# Fitting a nanobody to an NTF2 fold surface

How does a binder grip a surface where oily side chains sit among charges and exposed backbone? Covering the oily parts releases water, but burying a polar group without a partner costs energy. That is the problem posed by this site, a patch of strands and loops on an NTF2 fold domain-containing protein from an unclassified Colwellia.

Target sequence: MKILSIYALFVLLTLSFNASSEEVEIESRSHTTADGVTYVQKLALELTDLEATPKFDPSKEVVPISIKEAINLATTLYTQKIQREEFALGNISLNRFPHYKYRDKWFYQIEVIGNPFKGEPSVLLAVLLNGKVVMSVADGT

Starting nanobody: EVQLVESGGGLVQAGESLRLSCAASGSLFNVALIGWYRQPPGKQREGVAAISPFDKPFYAESVKGRFAISKANAKNTVYLQMNSLRPEDTAVYYCKVDLSRGPYWGQGTQVTVSS

Predicted starting complex, target first:
């Protein structure tokens, strides 16, 4: 009983501390607050998340997640993280992932625009074709 | 290069109306948040109104119910209808568009509201 617990704990701790993945930056966007301060939002995707995403050929297949579903997933995460319901949709696109190993991987890129005059952030979101959503973060934090 | 040109400013009396226009080079308004900001004399620039690519407006509290933002995509133009103007609305009004590599500002148009 004493010996097993110590080794299992060390293995779990080292695995936990070594869990990381490479990120690929997709896009940065600037936004201006009501008081005229500009900030930058960075959207990046982890390669492990892309590895879990289905291959897709838009010339041969119906996209596995509709635009309507992608918008709902993105705005749901937005309202959960920002805890506000006043927002507008910005640009929406279906993009090929810009990495040579993942040329058959696609994702929706969705801009959600918060109220710029109430301190609500505007963000970029990626909706992967397995339904995972990644939200942009402020650059430098 | 993005160019934004404001027009429609001038001198008016309190209670009167003005309509500002912002003309853009190219078709920006279908894909970008477009807004109006103002800088009152001796004060910092402040937000006034913005309109999303899907025509959802946002307003600063101080102008709600008095100002209305709209756009004409076929003319690459955004408008700010300013009604019931007050002396505190006196400012240089700037058009702004948010694009992926940064915001772009017009050069501004002066609005002066006298009592």
């Amino acid at each position: 009983m004493k010996i097993l617990s110590i080794y299992a704990l060390f293995v779990l701790l080292t695995l936990s501390f070594n869990a990381s993945s490479e990120e690929v930056e997709i896009e940065s966007r600037s936004h201006t607050t009501a008081d005229g301060v500009t900030y930058v939002q960075k959207l990046a995707l982890e390669l492990t998340d892309l590895e879990a995403t289905p291959k897709f050929d838009p010339s041969k297949e119906v996209v596995p997640i509709s635009i309507k579903e992608a918008i709902n997933l993105a705005t749901t995460l937005y309202t959960q993280k920002i805890q506000r319901e006043e927002f507008a949709l910005g640009n929406i696109s279906l993009n090929r992932f810009p990495h040579y190993k993942y040329r058959d991987k696609w994702f929706y890129q969705i801009e959600v625009i918060g109220n710029p005059f109430k301190g609500e952030p505007s963000v970029l979101l990626a909706v992967l074709l397995n339904g995972k959503v990644v939200m942009s973060v402020a650059d430098g934090t | 290069e993005v160019q934004l040109v404001e027009s429609g400013g001038g001198l008016v009396q309190a209670g009167e109306s003005l309509r500002l226009s912002c003309a853009a080079s190219g078709s920006l308004f279908n894909v970008a948040l477009i807004g109006w900001y103002r800088q009152p004399p001796g004060k910092q620039r402040e937000g006034v109104a913005a309109i999303s690519p899907f025509d959802k407006p946002f307003y600063a509290e101080s102008v709600k119910g008095r100002f209305a933002i709209s756009k004409a995509n076929a003319k690459n133009t955004v408008y700010l209808q300013m009604n019931s103007l007050r002396p505190e609305d006196t400012a240089v009004y700037y058009c702004k568009v948010d694009l992926s590599r940064g915001p772009y500002w017009g050069q501004g148009t002066q609005v002066t509201v006298s009592s």

Residues are numbered sequentially along each chain, rather than by an antibody scheme. All structures and binding effects here are computed, so experiments could disagree. Each variant mutates the template, meaning the best design so far, and replaces it only if it fares better.

1. The binder's CDR3 loop takes K96L and R101D. K96 rests on target T32, while R101 grazes target S30. Do these mutations help or harm binding?

Result: They help, in the prediction, and both enter the template. L96 packs on target A34, and D101 has no steady contact. Binder L33 gains target P116 and binder W105 reaches A34, though a backbone hydrogen bond to S30 is lost. Leucine may suit alanine's methyl group better than a charged lysine does, but neither mutation is tested alone.

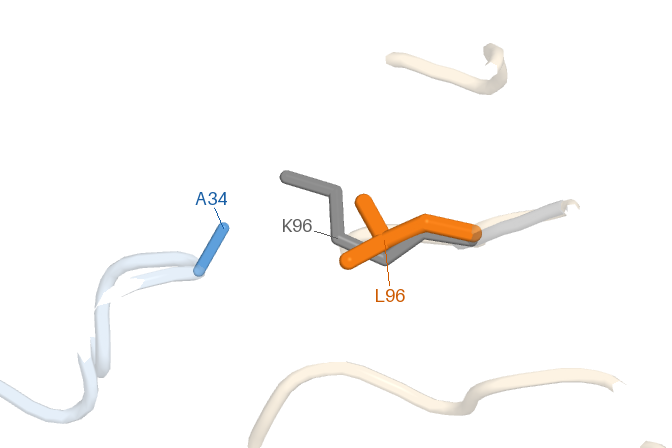
K96L beside target A34, with the old side chain gray, the new one orange and target residues blue. Throughout, dashed lines are the polar contacts of just the one model drawn; the text goes by what most predictions agree on, which may be fewer bonds.

2. In CDR2, S52T changes a serine that brushes target A88 and L89. F58I replaces a ring lying against target E86 to A88 and the G114 to F117 loop. Keep this variant or drop it?

Result: Drop it; predicted binding suffers badly. No reliable pose emerges. Isoleucine is hydrophobic, but it probably cannot reproduce the ring's broad, flat contact.

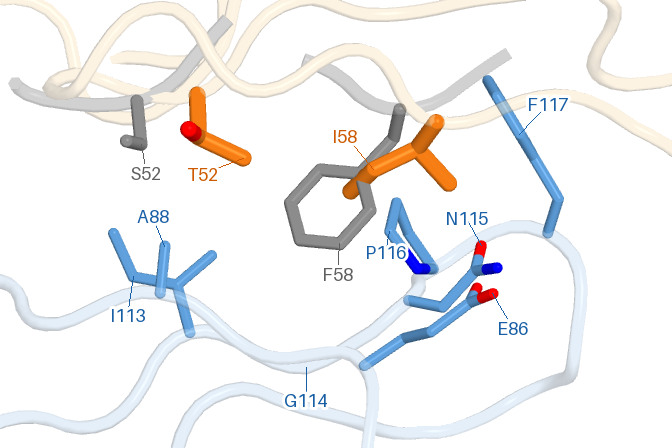
F58I and S52T with target E86, A88 and I113 to F117.

3. F58E puts an acid in place of that same ring, and P103L replaces a CDR3 proline resting on target T32. Should we worry about binding?

Result: Yes, it is predicted to worsen greatly, with no convincing pose. A carboxylate near target E86 and the nonpolar P116 and F117 is a plausible cause.

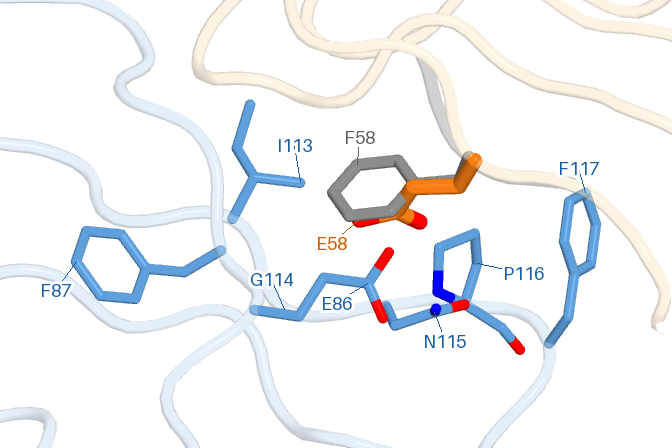
F58E laid onto the template's pose, among target E86, F87 and I113 to F117.

4. P53K changes a CDR2 proline that skims target L89, G90 and I113, while F58N swaps the ring against both target loops for a small amide. Does binding go down?

Result: Yes, predicted binding falls sharply. The pose shifts and K53 only grazes target N91. N58 hydrogen-bonds to target N115 and still touches F117, but binder L33, Y37 and F54 all lose hydrophobic contacts. New hydrogen bonds apparently cannot repay the lost packing.

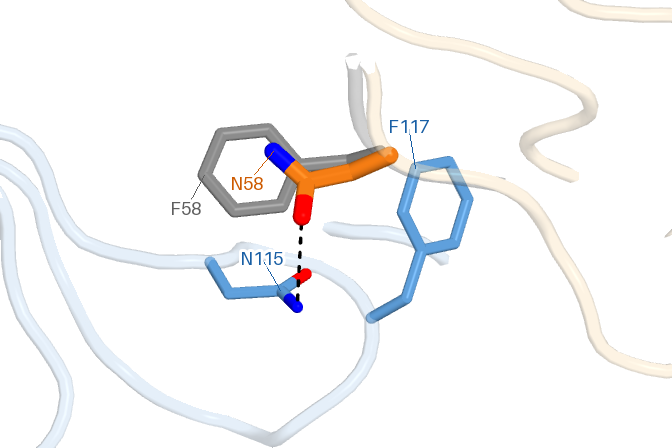
F58N with target N115 and F117.

5. CDR3 takes D98W, S100R and P103D. D98 lightly touches target H31 and T32, S100 brushes S30, and P103 sits on T32. Help or harm?

Result: Harm, according to the prediction. Yet W98 packs on target H31, P116 and F117, R100 forms a salt bridge with E27 while lying near the positive R29, and D103 hydrogen-bonds to H31. These mostly attractive contacts do not explain the decline.

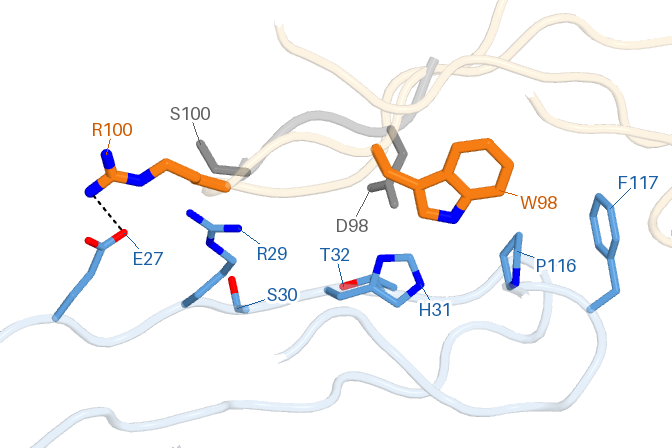
D98W and S100R with target E27, R29 to T32, P116 and F117.

6. A32L enlarges a CDR1 alanine that barely reaches target E111 and I113. With it come F54L, at a ring resting on target L89, and P103D, at the proline on target T32. Is this one to keep?

Result: No; modelled binding suffers. L32 still makes only glancing contact and L54 stays on L89. D103 merely brushes target A34, which binder Y37 no longer packs against. Both variants carrying P103D lose ground, hinting that proline's rigidity or nonpolar ring matters.

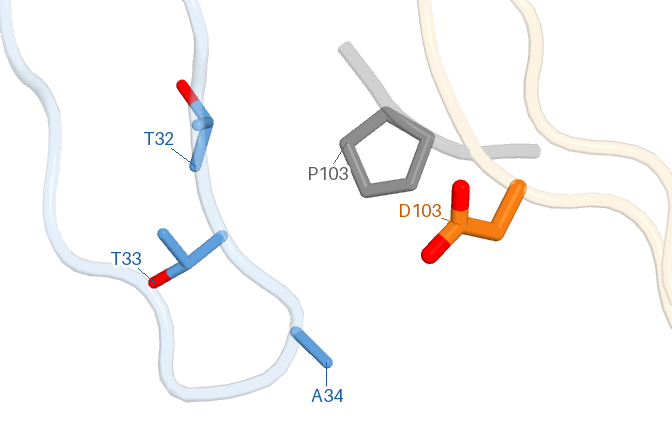
P103D with target T32, T33 and A34.

7. CDR2 takes P53F, F54V and K56H. P53 skims target L89, G90 and I113, F54 lies on L89, and K56 leans on A88. Is there cause for concern?

Result: Yes, binding is expected to weaken. F53 packs on target G90 and H56 on F87 and A88, but V54 scarcely reaches L89. Valine may be too short for the job.

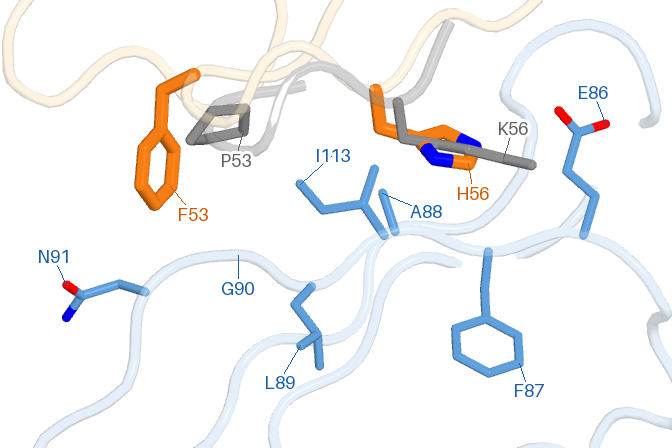
K56H and P53F with target E86 to N91 and I113.

8. P53G removes the proline near target L89, G90 and I113, F54Y adds a hydroxyl to the ring on L89, and L96R replaces the leucine on A34. Does binding fall?

Result: Yes, the prediction has it falling. G53 makes no lasting contact, Y54 covers target L89 and G90, and R96 hydrogen-bonds to the backbone of target T32. A looser CDR2 or the return of a positive charge at 96 could be responsible.

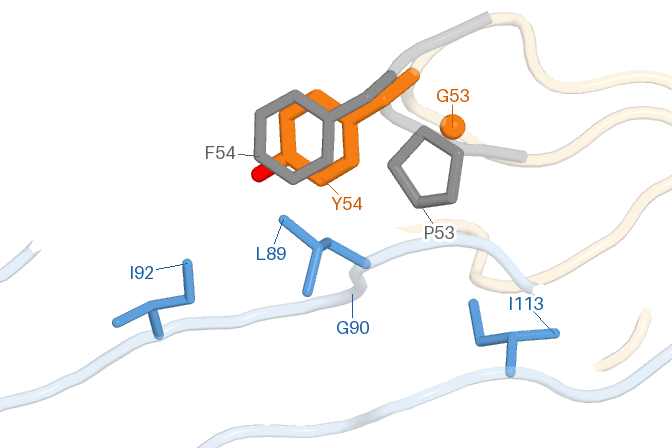
F54Y and P53G with target L89, G90, I92 and I113.

9. F54P replaces the ring on target L89, and F58W enlarges the one against E86 to A88 and G114 to F117. Do they help or hurt?

Result: They hurt predicted binding. P54 has no steady partner, while W58 keeps most of the old contacts but loses target A88. Binder L33 also leaves target I113, and P103 leaves T32. Uncovering L89 may contribute, as may the bulkier ring.

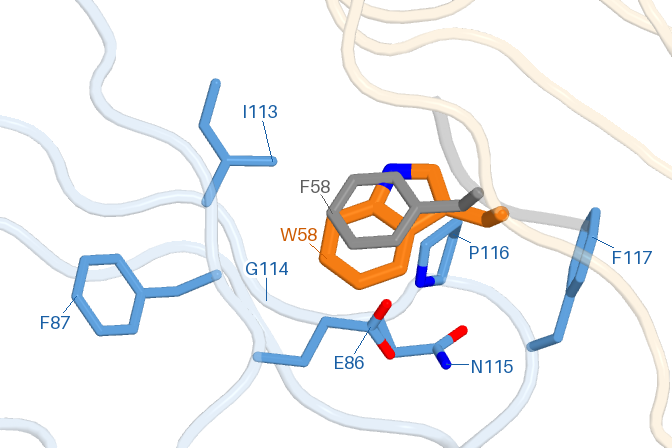
F58W with target E86, F87 and I113 to F117.

10. F54K puts a charge where the ring meets target L89, and F58Y adds a hydroxyl to the ring against both target loops. Keep or drop?

Result: Drop; computed binding is far worse, and no dependable pose appears. Either mutation could be placing a polar group where it lacks a good partner.

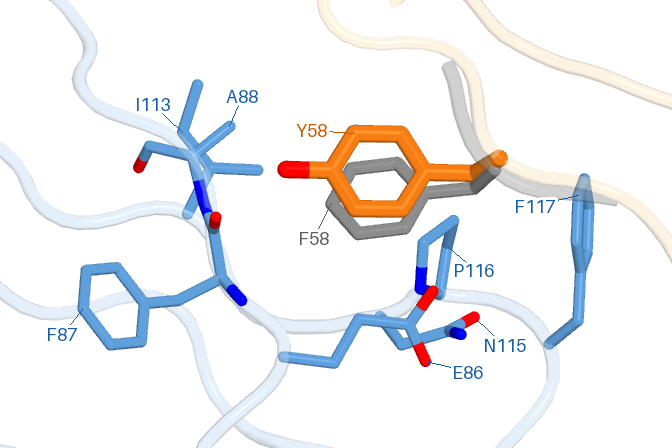
F58Y laid onto the template's pose, with target E86 to A88, I113 and N115 to F117.

11. L33I reshapes a CDR1 leucine on target I113 and P116. S52N and P53F change residues that brush target A88 and L89, and L89, G90 and I113, respectively. Might this wreck binding?

Result: Yes, the predicted loss is large. I33 keeps both partners, N52 packs on I113, and F53 makes only light contact. The pose shifts, and binder Y37 trades packing on target A34 and F117 for contacts with T32 and T33. Larger CDR2 residues may be pushing the binder out of place.

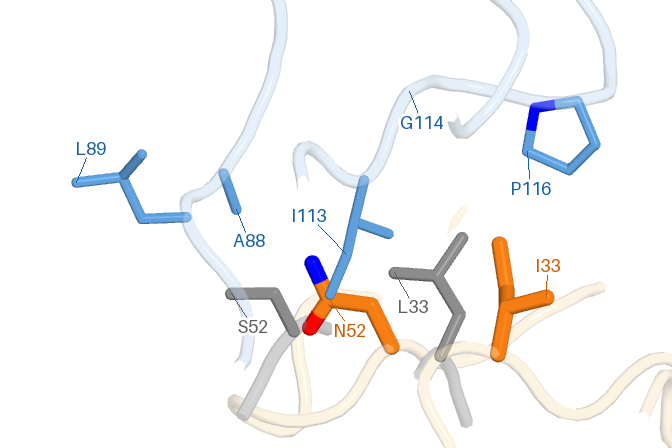
L33I and S52N with target A88, L89, I113, G114 and P116.

12. L33R puts arginine in place of the leucine on target I113 and P116, and S52G removes the side chain near target A88 and L89. Does binding weaken?

Result: Yes, severely in the prediction, with no trustworthy pose. A charge against those nonpolar residues is the likelier culprit, though glycine could also loosen CDR2.

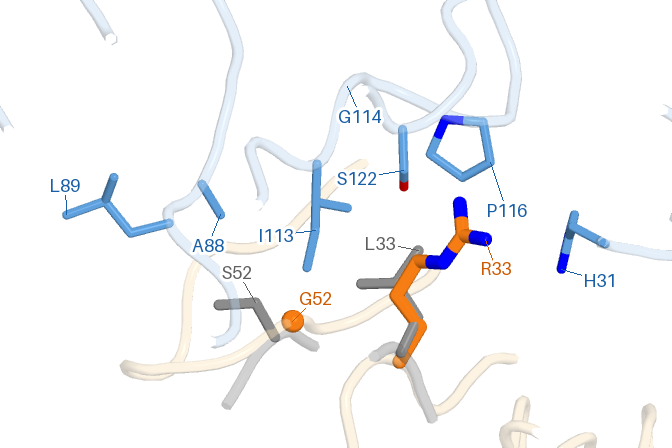
L33R and S52G with target H31, A88, L89, I113, G114, P116 and S122.

13. K56I and D98L make two charged residues hydrophobic. K56 rests on target A88, and D98 grazes target H31 and T32. Better or worse?

Result: Predicted binding is worse. I56 stays on A88 and L98 only skims target T32 to A34. Binder K64 gains a salt bridge to target E86 and F54 gains packing, while P103 loses T32. The contacts offer no clear explanation.

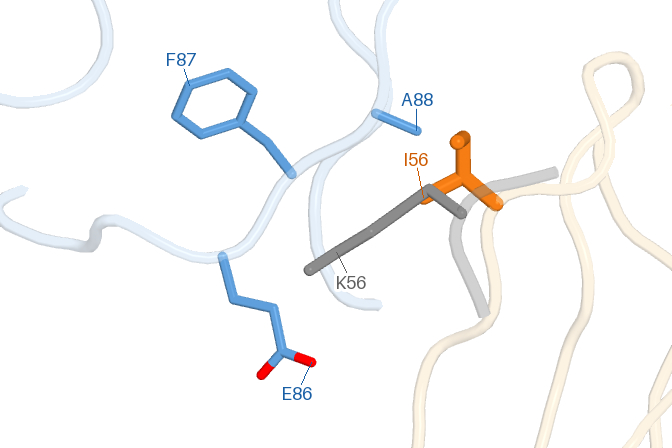
K56I with target E86, F87 and A88.

14. A32L, S100R and G102S change small residues that barely touch the target: A32 at E111 and I113, S100 at S30, and G102 at T32. Would you keep this variant?

Result: Keep it; predicted binding improves, and all three join the template. L32 packs on target H31, E111 and I113. R100 forms a salt bridge with E111 and a backbone hydrogen bond with T32, despite nearby R29, while S102 still only grazes T32. A32L and S100R each appeared in a losing variant without these gains, so their value seems to depend on the accompanying mutations.

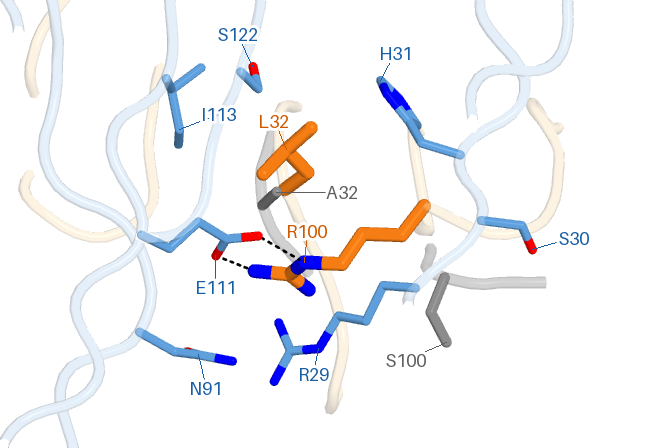
S100R and A32L with target R29 to H31, N91, E111, I113 and S122.

15. F58Y changes the ring now touching target E86 to A88 and I113 to F117. D98S shortens an aspartate that now hydrogen-bonds to target H31. Should we expect trouble?

Result: Yes, modelled binding worsens greatly. Y58 keeps most of the packing and hydrogen-bonds to the backbone of target A88 and I113. But S98 loses H31, and binder R100 loses its bond to T32. D98 may help organize CDR3, although both tyrosine variants fare badly, so the hydroxyl remains a suspect.

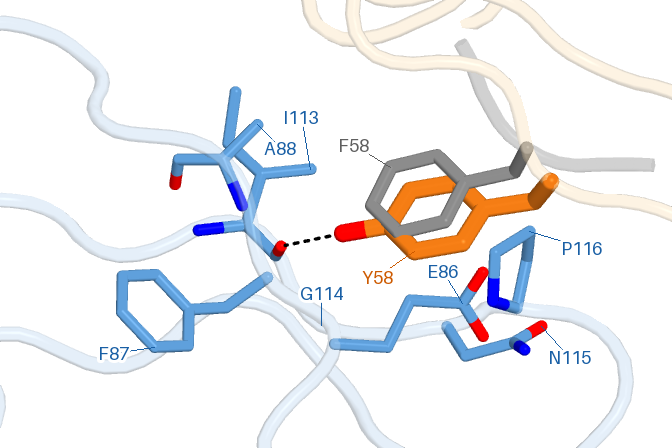
F58Y with target E86 to A88 and I113 to P116.

16. L32G strips the side chain on target H31, E111 and I113, F58V shrinks the ring against both target loops, and D98N neutralizes the partner of H31. Does binding go down?

Result: Yes, steeply in the prediction, and no credible pose forms. Losing so much nonpolar surface at 32 and 58 is the likely reason.

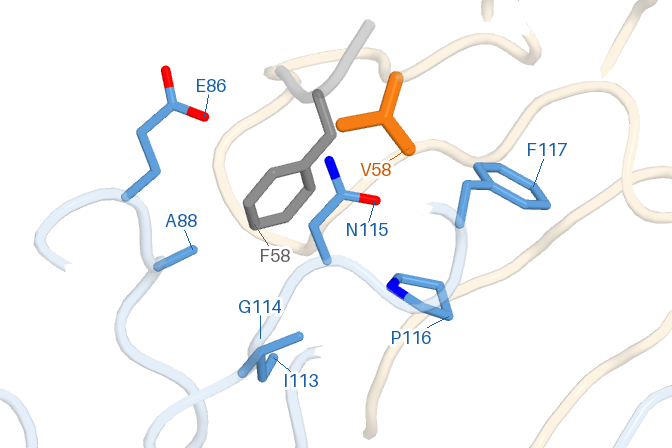
F58V with target E86, A88 and I113 to F117.

The best design is variant 14, carrying A32L, K96L, S100R, R101D and G102S. Its predicted binding is far better than the starting nanobody's, and its modelled interface is moderately confident.

Final sequence: EVQLVESGGGLVQAGESLRLSCAASGSLFNVLLIGWYRQPPGKQREGVAAISPFDKPFYAESVKGRFAISKANAKNTVYLQMNSLRPEDTAVYYCLVDLRDSPYWGQGTQVTVSS

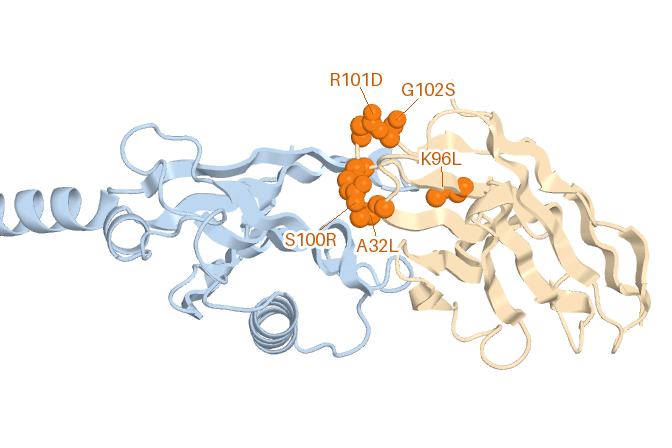
The final complex, with the target pale blue, the binder pale orange and the side chains that differ from the start as orange spheres.

So what does this target want? Since mutations always come in groups, each position's role is an inference. The predictions favor a hydrophobic center, above all binder F58 against target E86 to A88 and I113 to F117. Every variant replacing it fares worse, even with another aromatic. Around it, they favor leucines at binder 32 and 33 over target I113, phenylalanine at 54 on L89, and leucine at 96 on A34.

Along the target's H31 and T32 strand, the predictions favor a polar CDR3, with D98 bonded to H31, R100 reaching E111, and P103 resting on T32. They disfavor charges at binder 33, 54 and 58, and changes to S52 and P53. Extra hydrogen bonds that come at the expense of central packing are best avoided.